# Refining a minibinder against gas vesicle protein GvpG

The target is GvpG, a gas vesicle protein from Streptomyces. The sequence used here may cover only one domain.

Target sequence: MFVGWVLRRVLAEAERLYYDPAVIQGELRSLEQELEAGRLDEAEFDRLEDALLDRLEEARRRSPAPPG

Starting binder, 88 residues: MKRDKIRRIYREHLEALREAIVIARIMRKSEKNKKKKKDLKKLLKILKKAIKKIRDIFNNNGGDSDVGREIARIFYKAFKLFRKILKQ

Predicted structure:
Amino acid sequence: MFVGWVLRRVLAEAERLYYDPAVIQGELRSLEQELEAGRLDEAEFDRLEDALLDRLEEARRRSPAPPG
Amino acid sequence: MKRDKIRRIYREHLEALREAIVIARIMRKSEKNKKKKKDLKKLLKILKKAIKKIRDIFNNNGGDSDVGREIARIFYKAFKLFRKILKQ
């Protein structure tokens, strides 16, 4: 029971960080750096950027005041 | 030094445009008014195009003293439309 409570708190914190807009924007900055360095082509960058925008969208839906 | 300031401007404007895209996506999915839904689709295209223009300017003109001003001009034009649609 106590172990289950601690695990749920750890998973909730991990989920909160996964959907933290600042964290997602940091990942987008890293992706921009990979593109600038020539380690990604534009097509792959567009796919990865769209995936991060999907995650950012879900992060906003998890907000207490969703737009819709 | 000057490149670092312009890079910060570039990153800040891209972050704001990406946030606007996310907000516009959420609004469009829940919007029942057909005209506003169509306006939001057009806005999304304009926001994505603004990001690409800003990226091209930054990558092609990285040391130019006017790069920051041109980035701000493209951003302002796109963000003005975004704010207008939010008020509808």

The site is a helical surface between the target's Gln25 and Arg61, where many acidic side chains mix with leucines and arginines. All structures and binding changes below are computed for each variant, not measured. Each design edits the parent, meaning the best binder so far.

## 1. V22L

V22L is predicted to impair binding. The edit enlarges a hydrophobic side chain on the binder's first helix. Neither version settles into a reliable pose, so contacts cannot explain the loss, and the starting binder remains the parent.

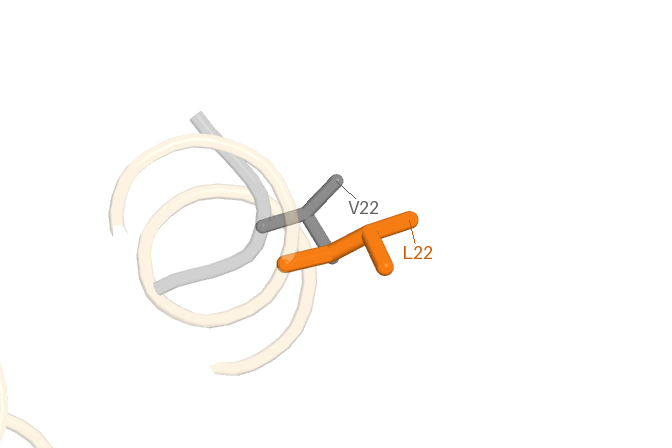
V22L, with the old binder overlaid on the new pose and no target residue near enough to draw; close-ups show old side chains in gray, new ones in orange and target residues in blue. These views use one predicted model apiece and draw its polar contacts as dashes; a bond that most other predictions lack is treated as absent in the text.

## 2. R11F

R11F brings a large predicted gain. A well-defined complex appears, with Phe11 on the first helix resting against the target's Arg29 and Glu32. An aromatic ring can cover the nonpolar stems of these side chains, whereas arginine may have been repelled by Arg29. This design becomes the parent.

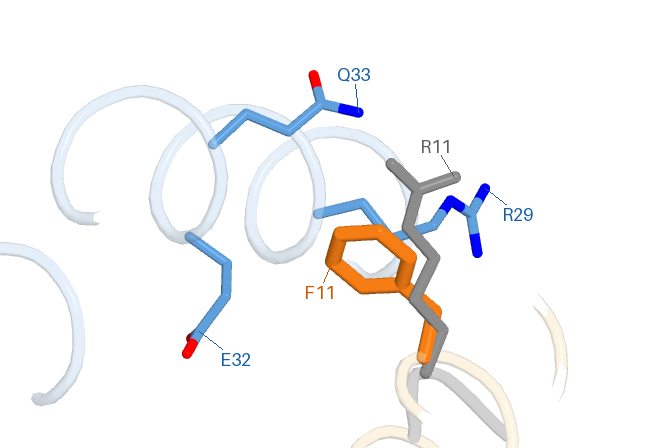
R11F beside target Arg29, Glu32 and Gln33.

## 3. V22A

With V22A, predicted binding falls sharply. In the parent, Val22 nestles against the target's Leu56, Glu57 and Arg60. Alanine probably leaves that space underfilled, and the model no longer places the binder reliably. Valine stays.

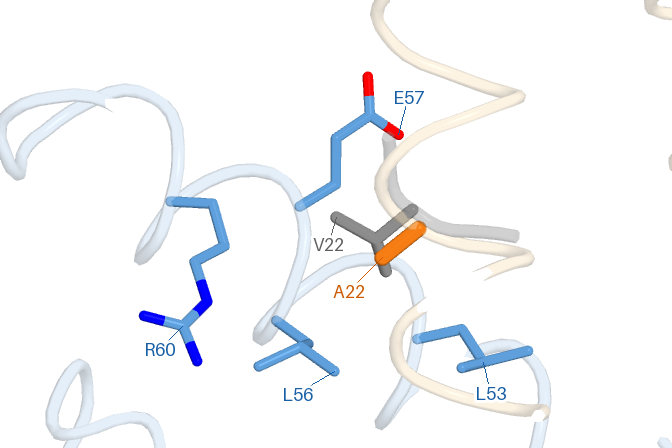
V22A overlaid on the parent's pose, with target Leu53, Leu56, Glu57 and Arg60.

## 4. R18Y

R18Y produces a large predicted loss. Arg18, on the first helix, lies against the target's Leu28 and Leu53 and forms salt bridges with Glu32 and Glu49. The variant has no dependable pose, perhaps because this parent relies on those charge pairs. The edit is set aside.

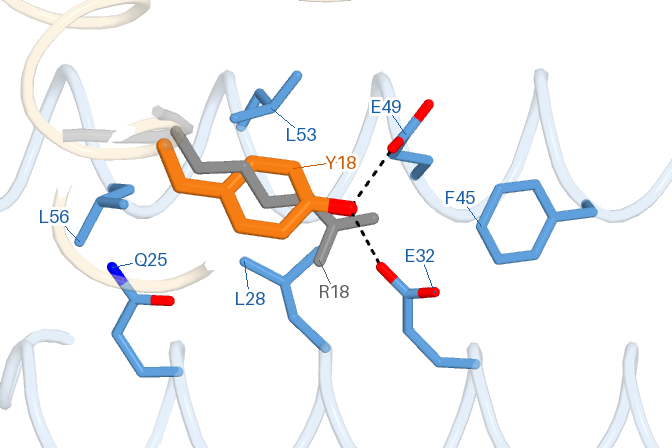
R18Y amid target Gln25, Leu28, Glu32, Phe45, Glu49, Leu53 and Leu56.

## 5. R18Y, N59M and F79M

Together, R18Y, N59M and F79M are predicted to improve binding. Tyr18 keeps the contacts with target Leu28 and Leu53, lies against Glu49, and replaces the salt bridges with hydrogen bonds to Glu32 and Glu49. Tyrosine suits such a mixed surface, offering both a nonpolar ring and a polar tip.

On the second helix, Met59 rests on target Glu36, which Asn59 only grazed. The binder's Arg55 leaves target Leu35 and gains a salt bridge with Glu49, possibly standing in for Arg18. Position 79, on the third helix, has no lasting target contact before or after.

Since R18Y alone was unfavorable, one or both methionines evidently change its effect, but their shares cannot be separated. All three edits carry forward.

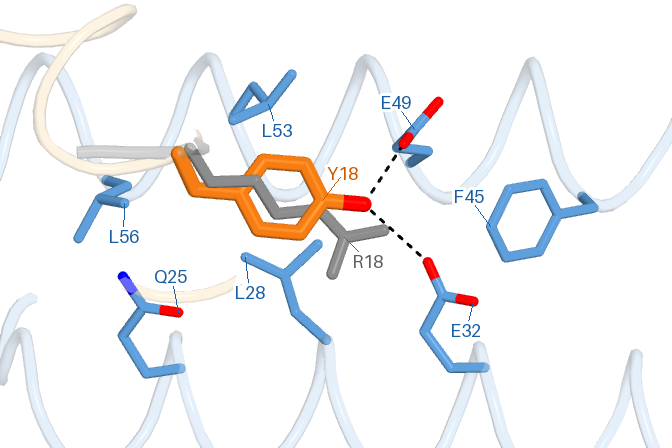
R18Y in the triple variant, amid target Gln25, Leu28, Glu32, Phe45, Glu49, Leu53 and Leu56.

## 6. M59W

M59W leaves predicted binding essentially unchanged. Trp59 still covers target Glu36 and adds a hydrogen bond to Glu32. However, the binder's Arg7 loses its salt bridge with Glu36, Phe11 comes off Glu32, and Ile26 comes off Arg60. These changes may cancel out, and the parent keeps methionine.

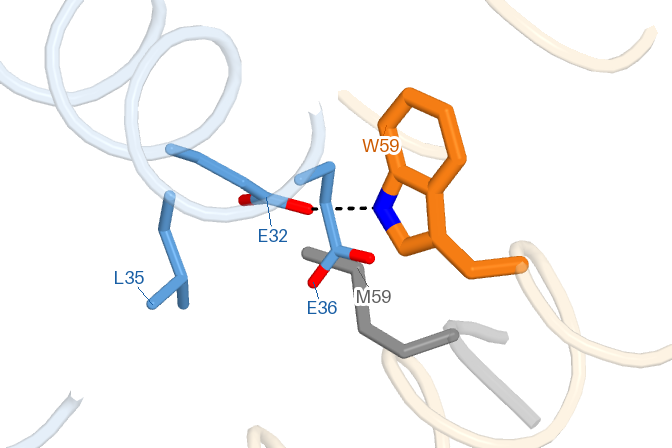
M59W beside target Glu32, Leu35 and Glu36.

## 7. A16E

A16E yields a predicted gain. Neither alanine nor glutamate at this first-helix position makes a persistent target contact, so the interface offers no direct explanation. Glutamate might stabilize the positively charged binder itself. The edit joins the parent.

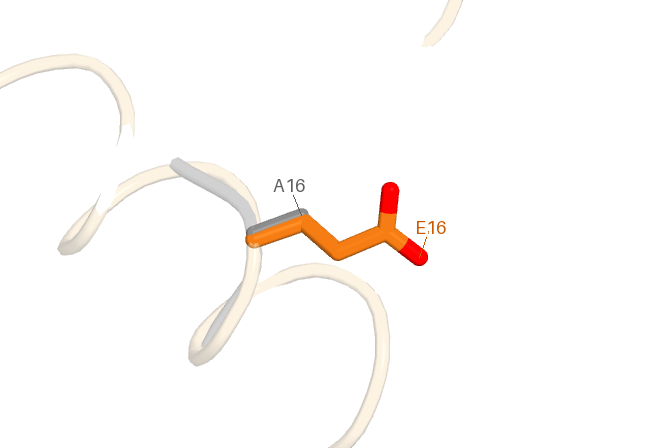
A16E, with no target residue near enough to draw.

## 8. E15A, R25K and I26V

E15A, R25K and I26V are predicted to impair binding severely. All three lie on the first helix. In the parent, Glu15 touches target Gln25 and shares a backbone hydrogen bond with it, Arg25 forms salt bridges with Asp54 and Glu57, and Ile26 leans on Glu57 and Arg60. Shortening all three leaves no reliable pose, though no single edit can be blamed. The parent stands.

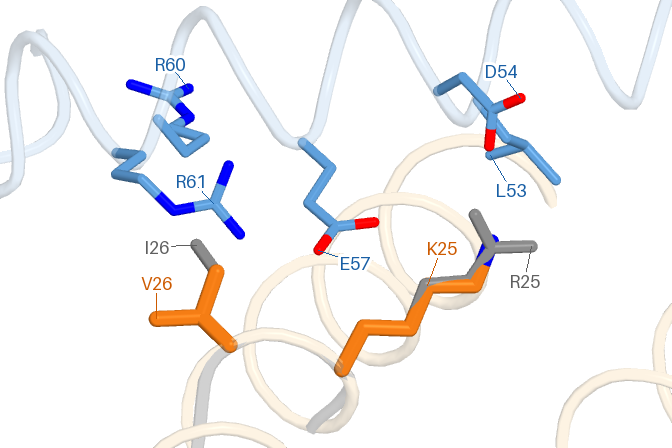
R25K and I26V overlaid on the parent's pose, with target Leu53, Asp54, Glu57, Arg60 and Arg61.

## 9. R7E, E15Q and R25L

For R7E, E15Q and R25L, the result is a large predicted loss, with the pose becoming uncertain. Glu7 puts a negative charge where Arg7 paired with target Glu36, Leu25 cannot form salt bridges with Asp54 and Glu57, and Gln15 alters the side chain next to target Gln25. Lost charge pairing is a plausible cause, but the edits are not isolated. None is kept.

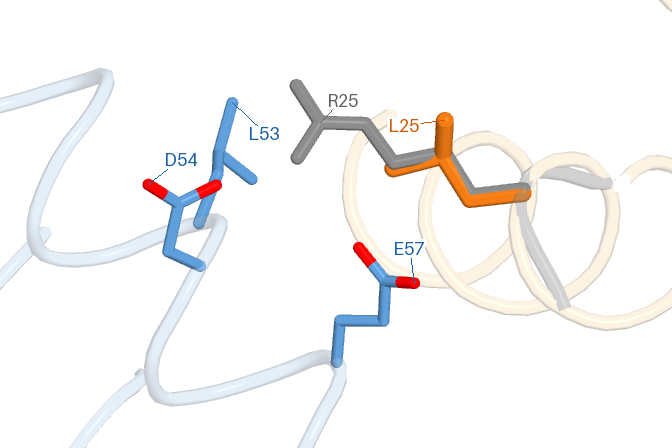
R25L overlaid on the parent's pose, with target Leu53, Asp54 and Glu57.

## 10. I26V

I26V alone is predicted to weaken binding. Where Ile26 sits firmly against target Glu57 and Arg60, Val26 only brushes Glu57 and Arg61. Isoleucine's extra carbon seems to supply useful reach, so it stays. The loss is smaller than in design 8, suggesting that E15A, R25K or both contributed there.

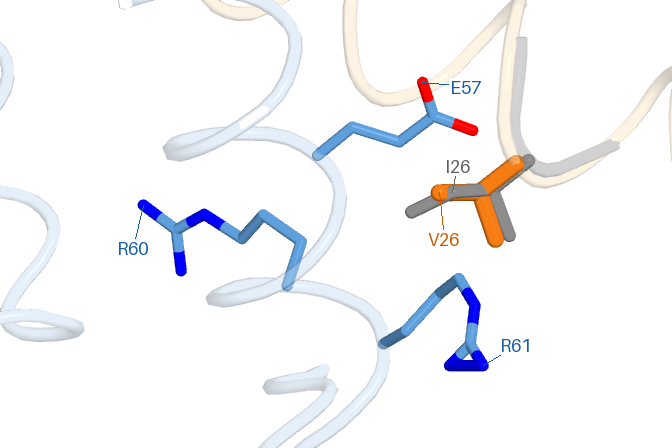
I26V beside target Glu57, Arg60 and Arg61.

## 11. L14K

L14K gives a predicted loss. Like Leu14, the new lysine on the first helix lies against target Glu32, and it adds a salt bridge. The binder's Arg25 also gains contact with target Leu53. Yet Phe11 and Arg55 both lose their contacts with Glu32, so the new charge pair may displace better interactions. Leucine is retained.

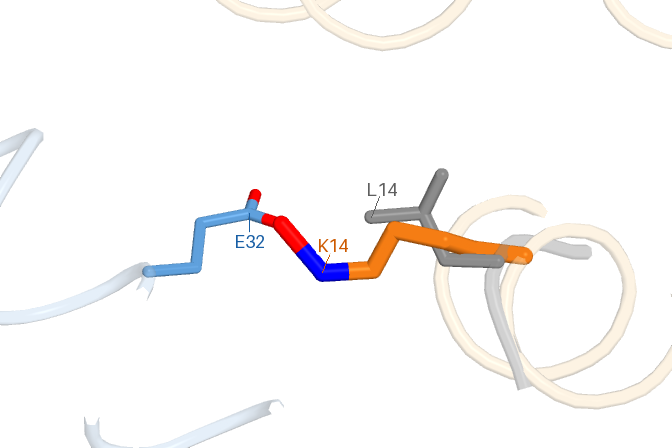
L14K beside target Glu32.

## 12. F11Y, K48Q and M59E

Combining F11Y, K48Q and M59E sharply reduces predicted binding, and no clear pose remains. Tyr11 adds a hydroxyl to the ring that covers target Arg29 and Glu32. Gln48 removes a second-helix charge that has no stable target partner. Glu59 puts an acid where methionine rests on target Leu35 and Glu36, which could cause repulsion. Any of these may contribute, and all are dropped.

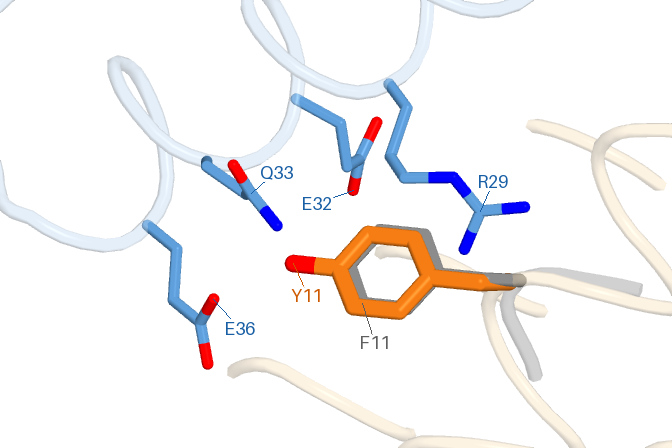
F11Y overlaid on the parent's pose, with target Arg29, Glu32, Gln33 and Glu36.

## 13. K48E

K48E is predicted to impair binding greatly. Lys48 has no consistent target contact, so the loss of a defined pose cannot be traced to a broken bond. The target's Glu49 and Asp50 are nearby, however, and reversing the charge may turn attraction into repulsion. Lysine stays.

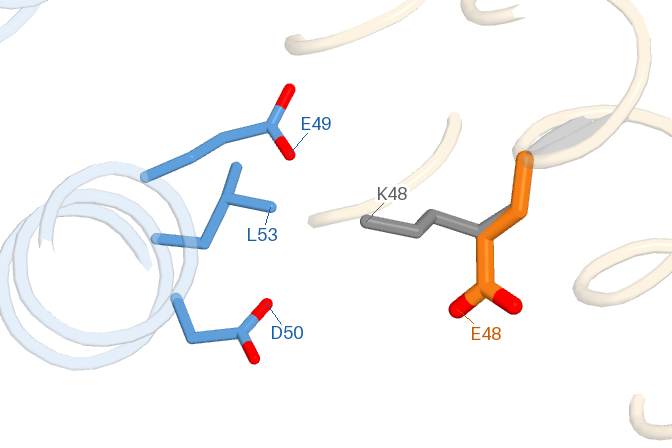
K48E overlaid on the parent's pose, with target Glu49, Asp50 and Leu53.

## 14. Y18L

A large predicted loss follows Y18L. In the parent, Tyr18 spans target Leu28, Glu49 and Leu53 and hydrogen-bonds to Glu49. Leucine lacks the reach and polar tip shared by tyrosine and the original arginine, which may explain why the pose becomes unreliable. Tyrosine remains.

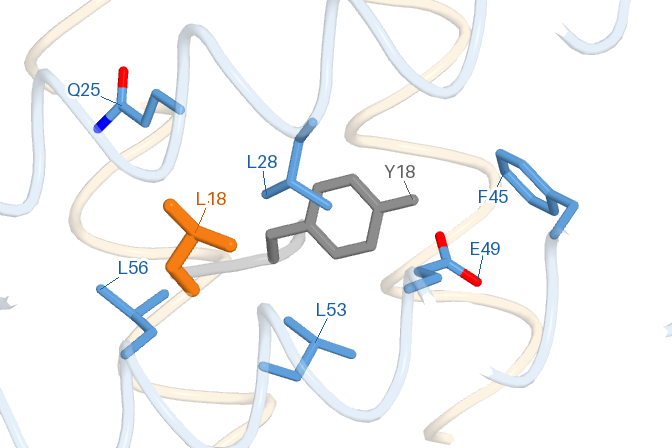
Y18L amid target Gln25, Leu28, Phe45, Glu49, Leu53 and Leu56.

## 15. R55K

R55K causes a steep predicted drop in binding. Arg55 links target Glu32 and Glu49 through salt bridges while resting on Phe45. Lysine keeps the charge, but the variant has no settled pose. Arginine's broad, flat guanidinium group is probably better at engaging two acids beside a ring, and it is kept.

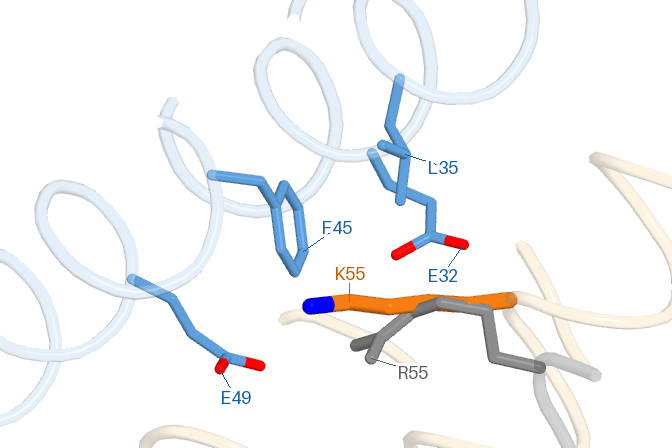
R55K overlaid on the parent's pose, with target Glu32, Leu35, Phe45 and Glu49.

## 16. E15I, E19Q and I51V

E15I, E19Q and I51V amount to a large predicted loss. In the parent, Glu15 and Glu19 both engage target Gln25, and Glu19 forms a salt bridge with Arg60 that glutamine cannot reproduce. Ile51, on the second helix, only skims target Glu49. Removing the two acids may be what unsettles the pose, but the edits' effects cannot be separated. The parent is unchanged.

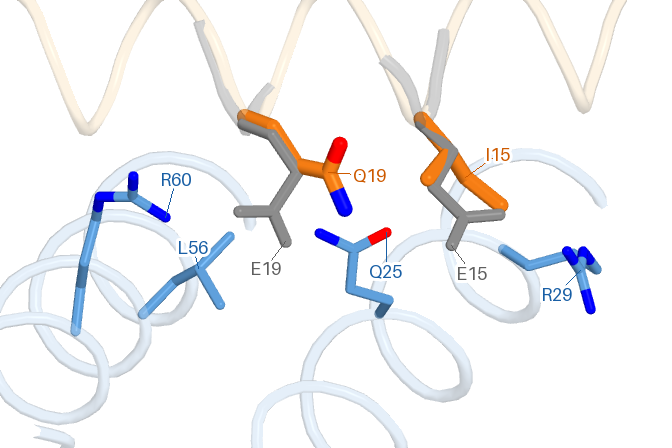
E19Q and E15I near target Gln25, Arg29, Leu56 and Arg60.

## The resulting binder

Design 7 is the best overall, carrying R11F, A16E, R18Y, N59M and F79M. It is predicted to bind far better than the starting binder, with a confidently modelled interface.

Final sequence: MKRDKIRRIYFEHLEELYEAIVIARIMRKSEKNKKKKKDLKKLLKILKKAIKKIRDIFMNNGGDSDVGREIARIFYKAMKLFRKILKQ

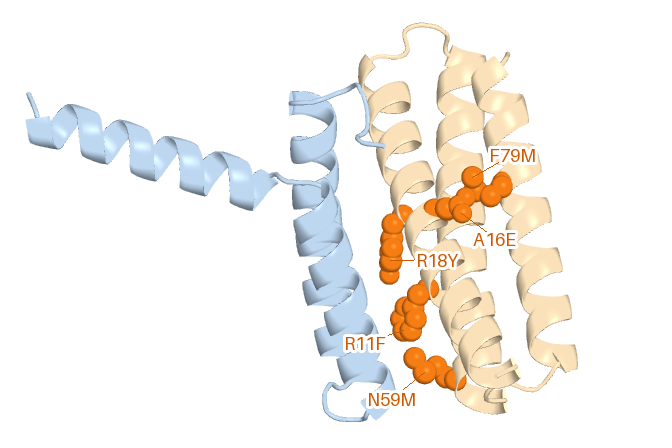
The final complex, with the target in pale blue, the binder in pale orange and side chains that differ from the start as orange spheres.

## What GvpG wants from a binder

The predictions favor a first helix that lays substantial side chains along the site: Phe11 on target Arg29 and Glu32, Leu14 on Glu32, Val22 against Leu56, Glu57 and Arg60, and Ile26 against Glu57 and Arg60. Position 18 favors a long side chain with a polar tip over target Leu28, Leu53 and Glu49, with tyrosine helping only alongside the methionine edits. On the second helix, position 59 accepts methionine or tryptophan against target Glu36.

Complementary charges surround this packing. The best single-edit evidence is for the binder's Arg55, which pairs with target Glu32 and Glu49. The modelled complex also pairs binder Arg7 with Glu36, Arg25 with Asp54 and Glu57, Lys29 with Glu57, and Glu19 with Arg60, though none of these is tested alone. Glu16 is favored without touching the target.

The predictions argue against shrinking binder positions 18, 22 or 26, placing an acid at 48, swapping Arg55 for lysine, or adding a salt bridge at 14 at the expense of neighboring contacts.